Designing a minibinder against a Rhodoplanes heme-binding protein

The target is a heme-binding protein from Rhodoplanes sp. Z2-YC6860, with this sequence: MKDCIMRSSSTAAAYLIATVALLQPAHAEPPQGVVMVRDLSLQLAKQIAQAALDHCRAQNFKVGVSVVDRGAHVLISIRDDGTAHHVIELAERKAYTARIFRQTTGQFVDRIISNPRSQGLKDTKGVLASLGGVPIKVGDDTIGSVGVSGAPGGQNDEDCAAAGVAKVADQLK

The site is built mostly from helices and loops, and includes a hydrophobic helical patch, a stretch rich in glycine around a proline, and several charged side chains. The starting binder has 79 residues and meets the site with two helices: DDDDDYDDEDEELYVKQMKKWMEKLFEDFKKKFKNASEEDRKKIRAKFRYYLSDELQEFKMRFGDDALYELVERIMAEV

Predicted complex (target, then binder):
Amino acid sequence: MKDCIMRSSSTAAAYLIATVALLQPAHAEPPQGVVMVRDLSLQLAKQIAQAALDHCRAQNFKVGVSVVDRGAHVLISIRDDGTAHHVIELAERKAYTARIFRQTTGQFVDRIISNPRSQGLKDTKGVLASLGGVPIKVGDDTIGSVGVSGAPGGQNDEDCAAAGVAKVADQLK
Amino acid sequence: DDDDDYDDEDEELYVKQMKKWMEKLFEDFKKKFKNASEEDRKKIRAKFRYYLSDELQEFKMRFGDDALYELVERIMAEV
């Protein structure tokens, strides 16, 4: 008698548990009115800018450096003493280009050379198809970029920009 | 004044470094071109022309047409 009652009670409890589980609403996330994105902090932007400048200085290159956030808004721009008049404008445009296209400006130049249909992209407002821009990434997520201008040779500009990003790589999470 | 001397030294250093970099660019191009397949040579030439043109424009912006002309003549005399 006790075993039959417990079997019936266990069967009813199992049915109630299964019924409750089936009655729980599917928790589809409500429509999201906002999204959360990673963005570059000013703290890291300052470190990146200084490291890029230091890398160029070690080679006696006097440059301007600009670091932009996810929205391509300038977080910091710095210019070495005695640099050319327009190094900041060029650095900002290189940073903008690397941010928008999510690639180095060297890669962007190669893309334009390799695909004639892409050549119109260099005419986009604020774009500069010149080496010296490097995106700042967390995995596949581009959260900002850095641009460098004023070194003799665009590859040297881009190497300095890349060195800036490399300095903070362990903090890009 | 120190500012005037500093600017003159920076210009002279930049021109020297640019000549060195341009010579290296030419040497790297020649090596890549000699060792490349015919198919790859077209891409190598296009990339070299673009990089050279880009660097010459930046030099021209900084130092003007006369300085650019003198730089190009000196480099071509060495090639």

All structures and effects on binding here are computed predictions, presumably reasonable guesses, and none has been measured. Each mutant is made from and compared with the incumbent, the best design so far.

1. What does Q17->N do? In the binder's first helix, Q17 hydrogen-bonds to the backbone of target Q59 and N60 and rests against F61 and P152. Result: The mutant underperforms in silico, and the starting design stays. No reliable pose emerges; asparagine, one methylene shorter, may fail to reach these partners.

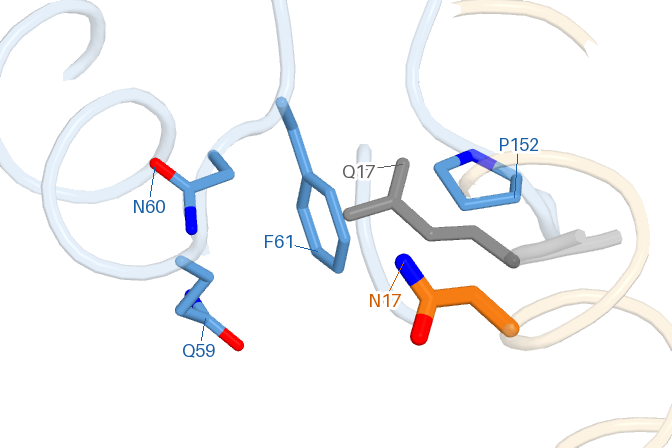
Q17->N beside target Q59, N60, F61 and P152, with the old side chain gray, the new one orange and target residues blue. These views use one predicted model apiece and draw its polar contacts as dashes; some don't hold up in repeat predictions, and the text doesn't count them.

2. How does E55->R fare? E55, in the binder's second helix, lies against target G153 and hydrogen-bonds to the backbone of G153 and G154. Result: It comes out far behind in the prediction and is dropped. The binder cannot be placed with confidence. Arginine is probably too bulky here, and it cannot accept hydrogen bonds as a carboxylate does.

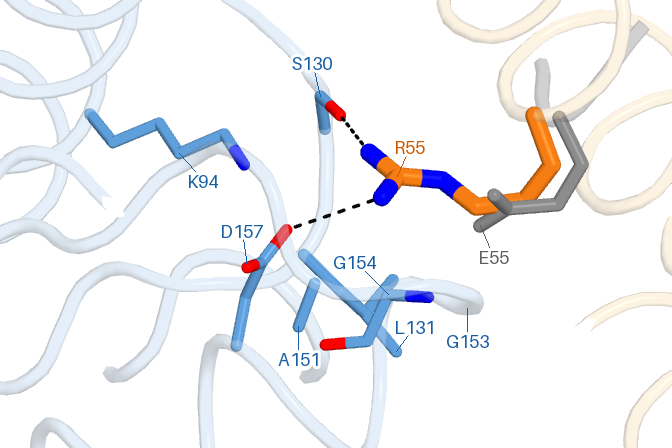
E55->R among target K94, S130, G153, G154 and D157.

3. What follows from F63->G, at a binder loop position that has no lasting contact with the target? Result: This replacement is predicted to boost binding greatly, and the mutant becomes the incumbent. G63 makes no stable contact either, so its contacts do not explain the gain. A more flexible loop may let the helices settle better on the site.

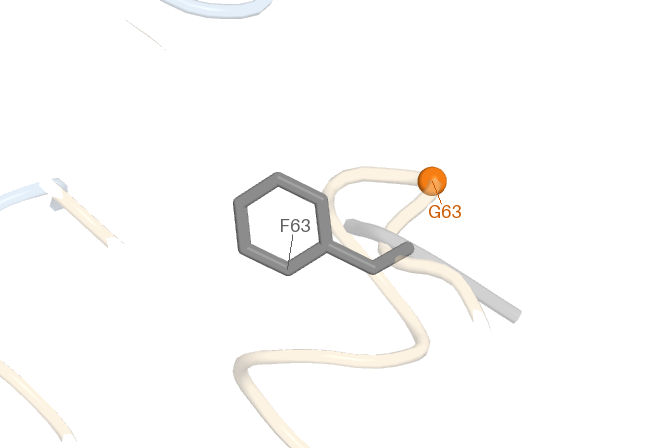
F63->G, with the old binder laid onto the new pose and no target residue near enough to draw.

4. What about M18->E/Y50->F? Binder M18 touches target P152, while binder Y50 sits against target V109 and I113 and hydrogen-bonds to the A129 backbone. Result: The pair is far inferior by the score and is set aside. E18 still touches P152, and F50 contacts target V109, I112, I113 and A129 without the hydrogen bond. The missing hydroxyl, a charge against proline, or both could be responsible.

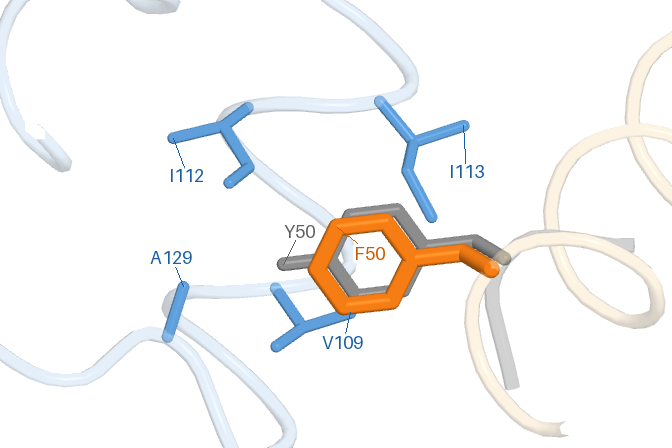
Y50->F with target V109, I112, I113 and A129.

5. What happens with E55->N/E58->D? Binder E55 touches target G153 and bonds to the G154 backbone. Binder E58 contacts target L90, forms a salt bridge with K94 and hydrogen-bonds to S149, close to the like-charged D157. Result: The mutant underperforms heavily in silico, so the incumbent stands. N55 keeps both interactions, but D58 has no steady partner, and binder W21 and M61 lose target Q155 and L90, respectively. Shorter reach at 58 is a plausible cause, though it is not tested alone.

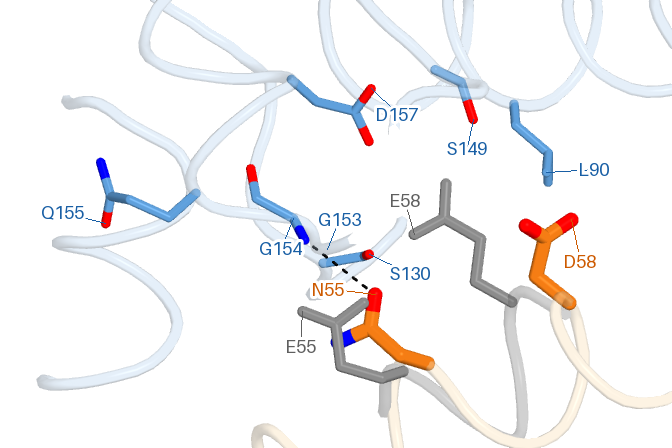
E55->N/E58->D near target L90, S149, G153, G154 and D157.

6. How does Y51->I compare? Binder Y51 leans on target V109 and L131 and hydrogen-bonds to D110. Result: The prediction is about level, and Y51 is retained. I51 makes no consistent contact, binder W21 loses target Q155, and binder E58 loses its bond to target S149. These interactions appear dispensable here.

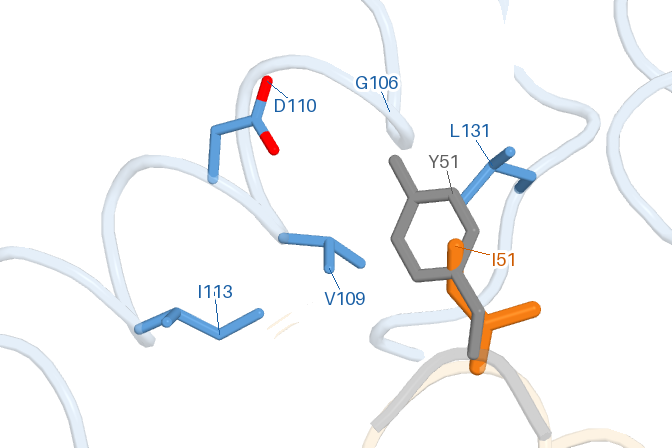
Y51->I with target V109, D110, I113 and L131.

7. What is the effect of D54->E/M61->L? Binder D54 touches and hydrogen-bonds to target S130, and binder M61 rests on target L90. Result: The mutant is roughly tied by the score and is not adopted. E54 only grazes target A129 and S130, L61 keeps L90, and binder E58 gains a hydrogen bond to S130, which may offset the one lost.

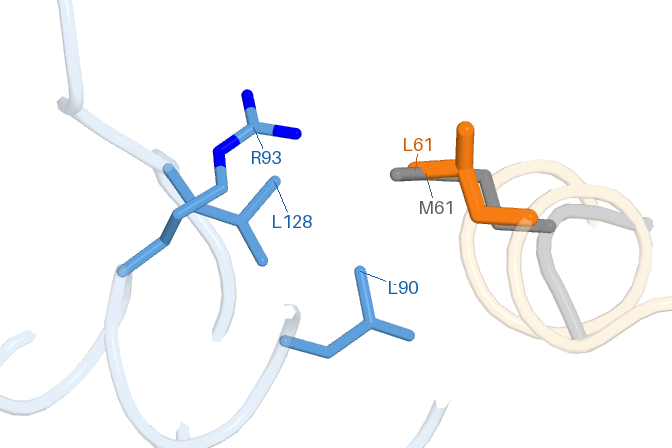
M61->L beside target L90, R93 and L128.

8. What does K47->L do, where the binder's lysine forms a salt bridge with target D110 and lies along I113? Result: It is predicted to diminish binding sharply, and K47 stays. L47 keeps the I113 contact and binder Y50 gains packing against target A129, but the salt bridge is gone. Hydrophobic contact alone seems a poor substitute beside an acidic residue.

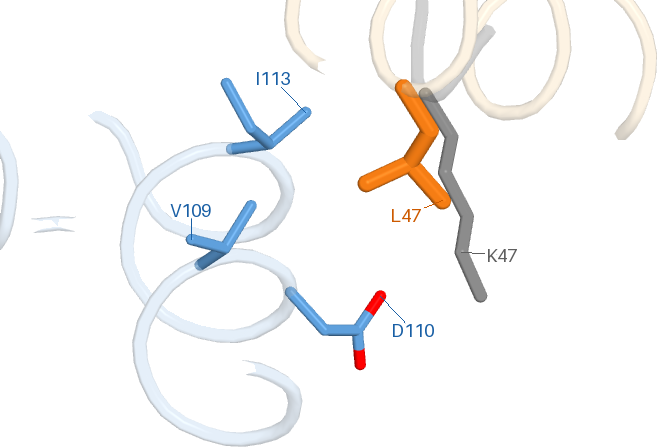
K47->L with target V109, D110 and I113.

9. How does M18->W fare, given that binder M18 sits against target P152? Result: The prediction puts it far behind the incumbent, which is kept. W18 still touches P152. Binder E58 gains a hydrogen bond to target S130, while binder R62 bonds to target S149 and nears the like-charged K94. The large indole may shift the interface unfavorably, though the contacts give no clear explanation.

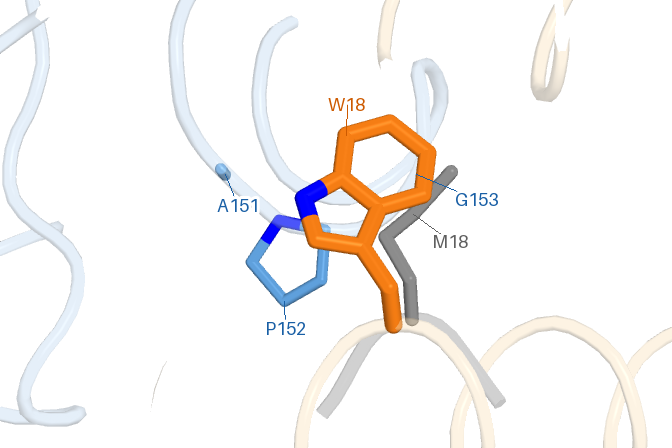
M18->W beside target A151, P152 and G153.

10. What comes of W21->S/K47->F? Binder W21 covers target P152, G153 and Q155, and binder K47 pairs with target D110 and touches I113. Result: By the score this mutant is far inferior, and it is discarded. Its pose is too uncertain to assign contacts. Removing both a broad ring and a charge pair probably weakens two parts of the modelled interface at once.

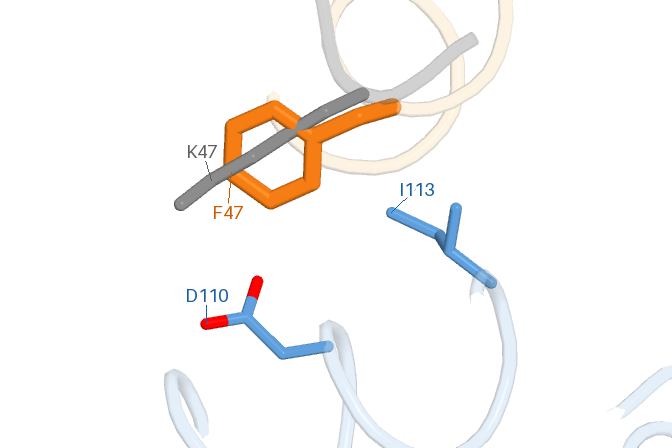
K47->F near target D110 and I113, with the mutant laid onto the earlier design's pose.

11. And K47->E, which reverses the charge of the binder residue contacting target D110 and I113? Result: It underperforms by a wide margin in silico and is not kept. E47 retains I113 but has no salt bridge. As with leucine, losing the positive charge is the likely cost, and repulsion from D110 may add to it.

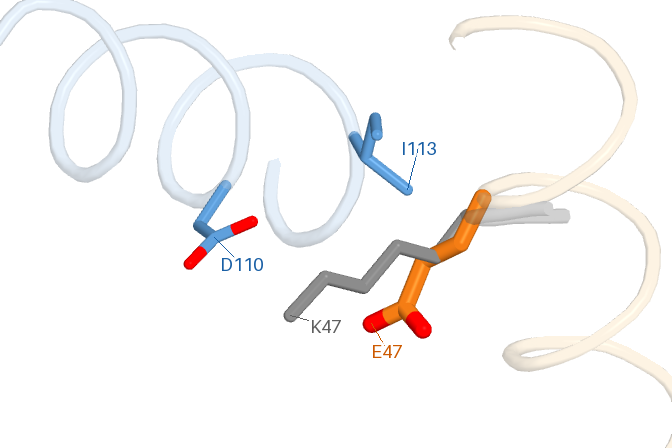
K47->E with target D110 and I113.

12. What does D10->Q change? Binder D10 lies against target K62 and forms a salt bridge with it. Result: Predicted binding is essentially unchanged, and the incumbent remains. Q10 just brushes target K62 and G82, while binder Y6 gains contact with G82. This salt bridge seems to contribute little, or the new contact compensates.

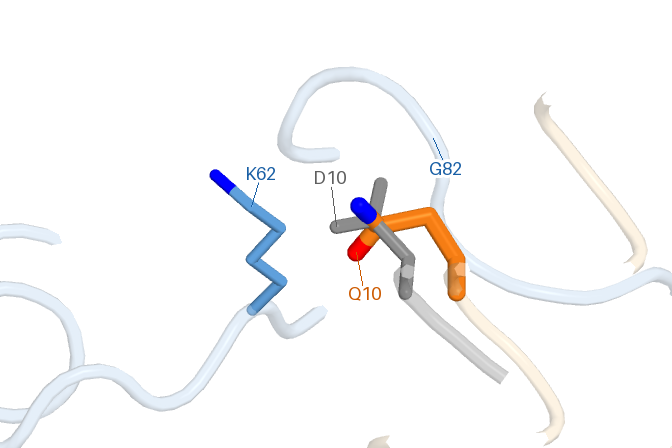
D10->Q near target K62 and G82.

13. How does W21->N compare, replacing the binder ring that spans target P152, G153 and Q155? Result: The mutant comes out behind in the prediction and is dropped. N21 touches P152 and hydrogen-bonds to its backbone but leaves G153 and Q155. The new bond apparently does not repay the lost ring surface.

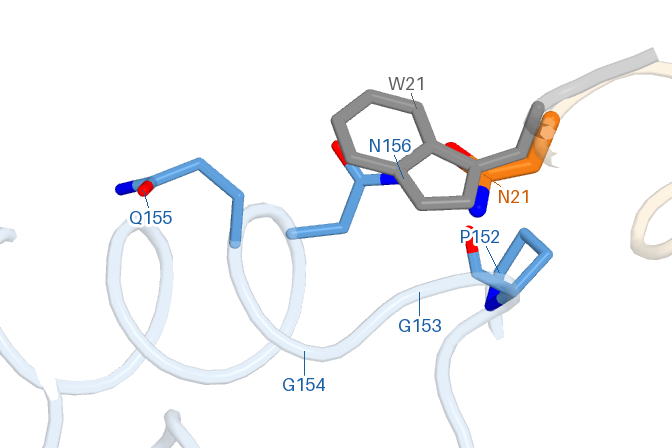
W21->N along target residues P152 to N156.

14. What about W21->Y/K43->L? Binder W21 rests on target P152, G153 and Q155, whereas K43, in the binder's second helix, has no stable target partner. Result: The mutant outperforms the incumbent in silico and takes its place, carrying both replacements forward with G63. Y21 lies against G153 and Q155 and hydrogen-bonds to the Q155 backbone, and L43 meets target I113 and S114. A ring that also hydrogen-bonds, wider hydrophobic coverage, or both may account for the gain.

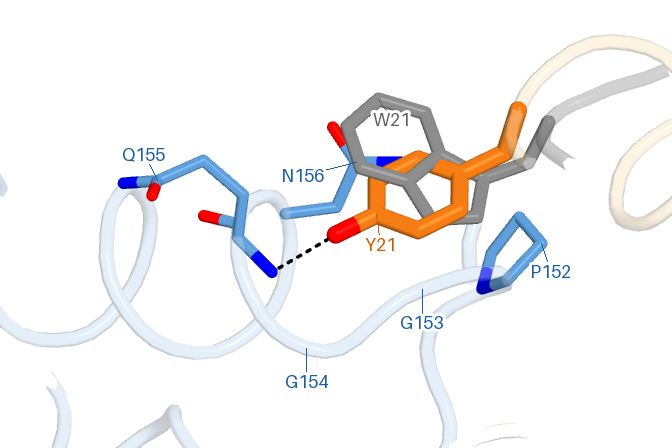
W21->Y along target residues P152 to N156.

15. What happens with D10->E/Y50->I? Binder D10 now only skims target K62, and binder Y50 contacts target V109 and I113 and bonds to the A129 backbone. Result: The pair is predicted to diminish binding greatly and is rejected. E10 forms a salt bridge with K62, but I50 keeps only I113. Binder L43 loses target S114 and binder D54 loses target S130, although binder Y21 gains target P152 and binder E58 bonds to S130. Both mutants lacking Y50 fare poorly, which suggests the tyrosine matters, but neither isolates it.

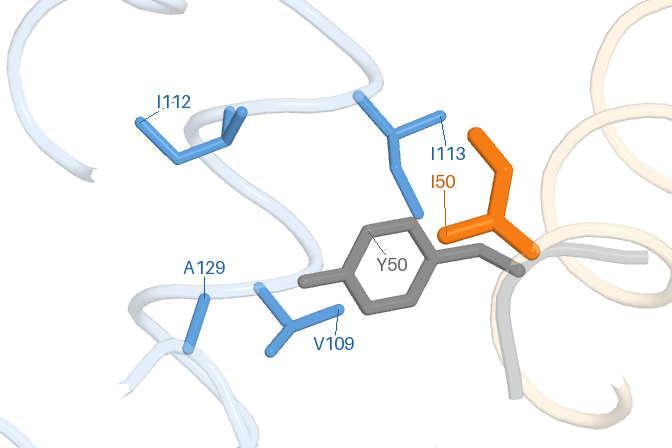
Y50->I with target V109, I112, I113 and A129.

16. How does Y51->W/D54->H fare? Binder Y51 touches target V109 and L131 and bonds to D110, while binder D54 touches and bonds to target S130. Result: It is far inferior by the score, leaving the incumbent in place. W51 makes only glancing contact with V109, as does H54 with target A129. Binder L43 loses target I113 and S114, and binder Y50 loses its A129 bond, while binder Y21 and E58 again pick up target P152 and S130. The bulkier pair may push this part of the helix away.

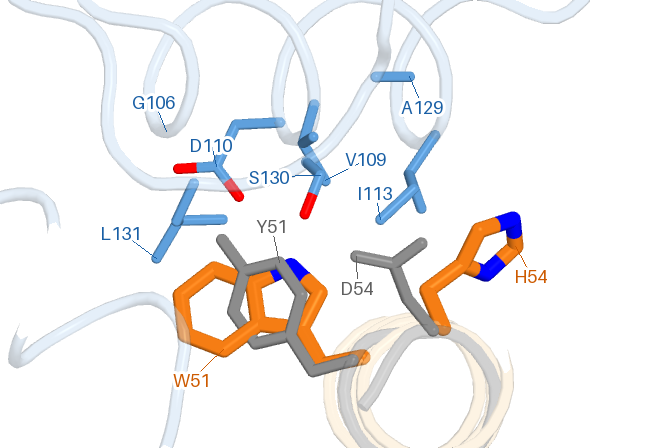
Y51->W/D54->H among target V109, D110, A129, S130 and L131.

17. What does R62->S do, where the binder's arginine rests against target A84? Result: The two designs come out about even in the prediction, and R62 is kept. S62 lightly touches target A84, H85 and L90, suggesting that the long side chain adds little.

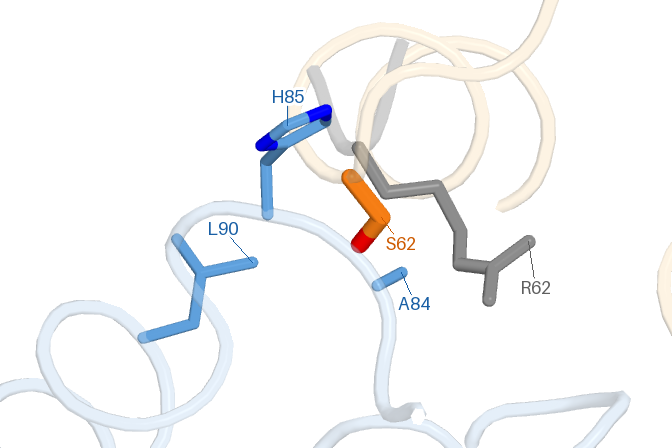
R62->S near target A84, H85 and L90.

The best design overall is mutant 14, which carries W21->Y/K43->L/F63->G, has a confidently modelled interface and comes out far ahead of the start in the prediction: DDDDDYDDEDEELYVKQMKKYMEKLFEDFKKKFKNASEEDRKLIRAKFRYYLSDELQEFKMRGGDDALYELVERIMAEV

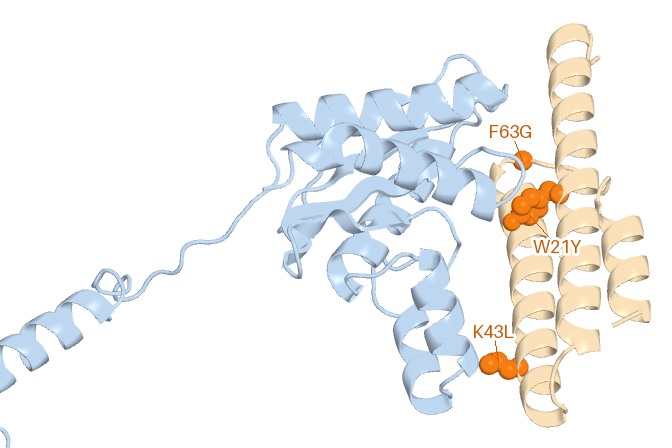
The whole final complex, with the target pale blue, the binder pale orange and the side chains that differ from the start as orange spheres.

What does this target want from a binder? Along the target's P152 to Q155 stretch, the predictions favor an aromatic ring at binder position 21, tyrosine in the best design, with methionine at 18 and glutamine at 17 against the proline. Binder position 55 suits a hydrogen-bond acceptor for the target's G154 backbone.

At the target helix bearing V109, D110 and I113, they favor lysine at binder position 47, although the final model shows it packing against D110 without the earlier salt bridge. Evidence from paired replacements also supports binder Y50, whose ring covers the patch while it bonds to target A129, binder L43 beside target I113, and binder E58, long enough to reach target L90 and K94. Away from direct contact, glycine is strongly preferred to phenylalanine at binder position 63.

The predictions disfavor removing the positive charge at binder position 47, shortening 17, putting small polar residues at 21, and introducing tryptophan at 18, arginine at 55 or bulkier rings at 51 and 54 together. They tolerate D10->Q, Y51->I, D54->E/M61->L and R62->S without gain, so a contact seen in a model is not always one the design depends on.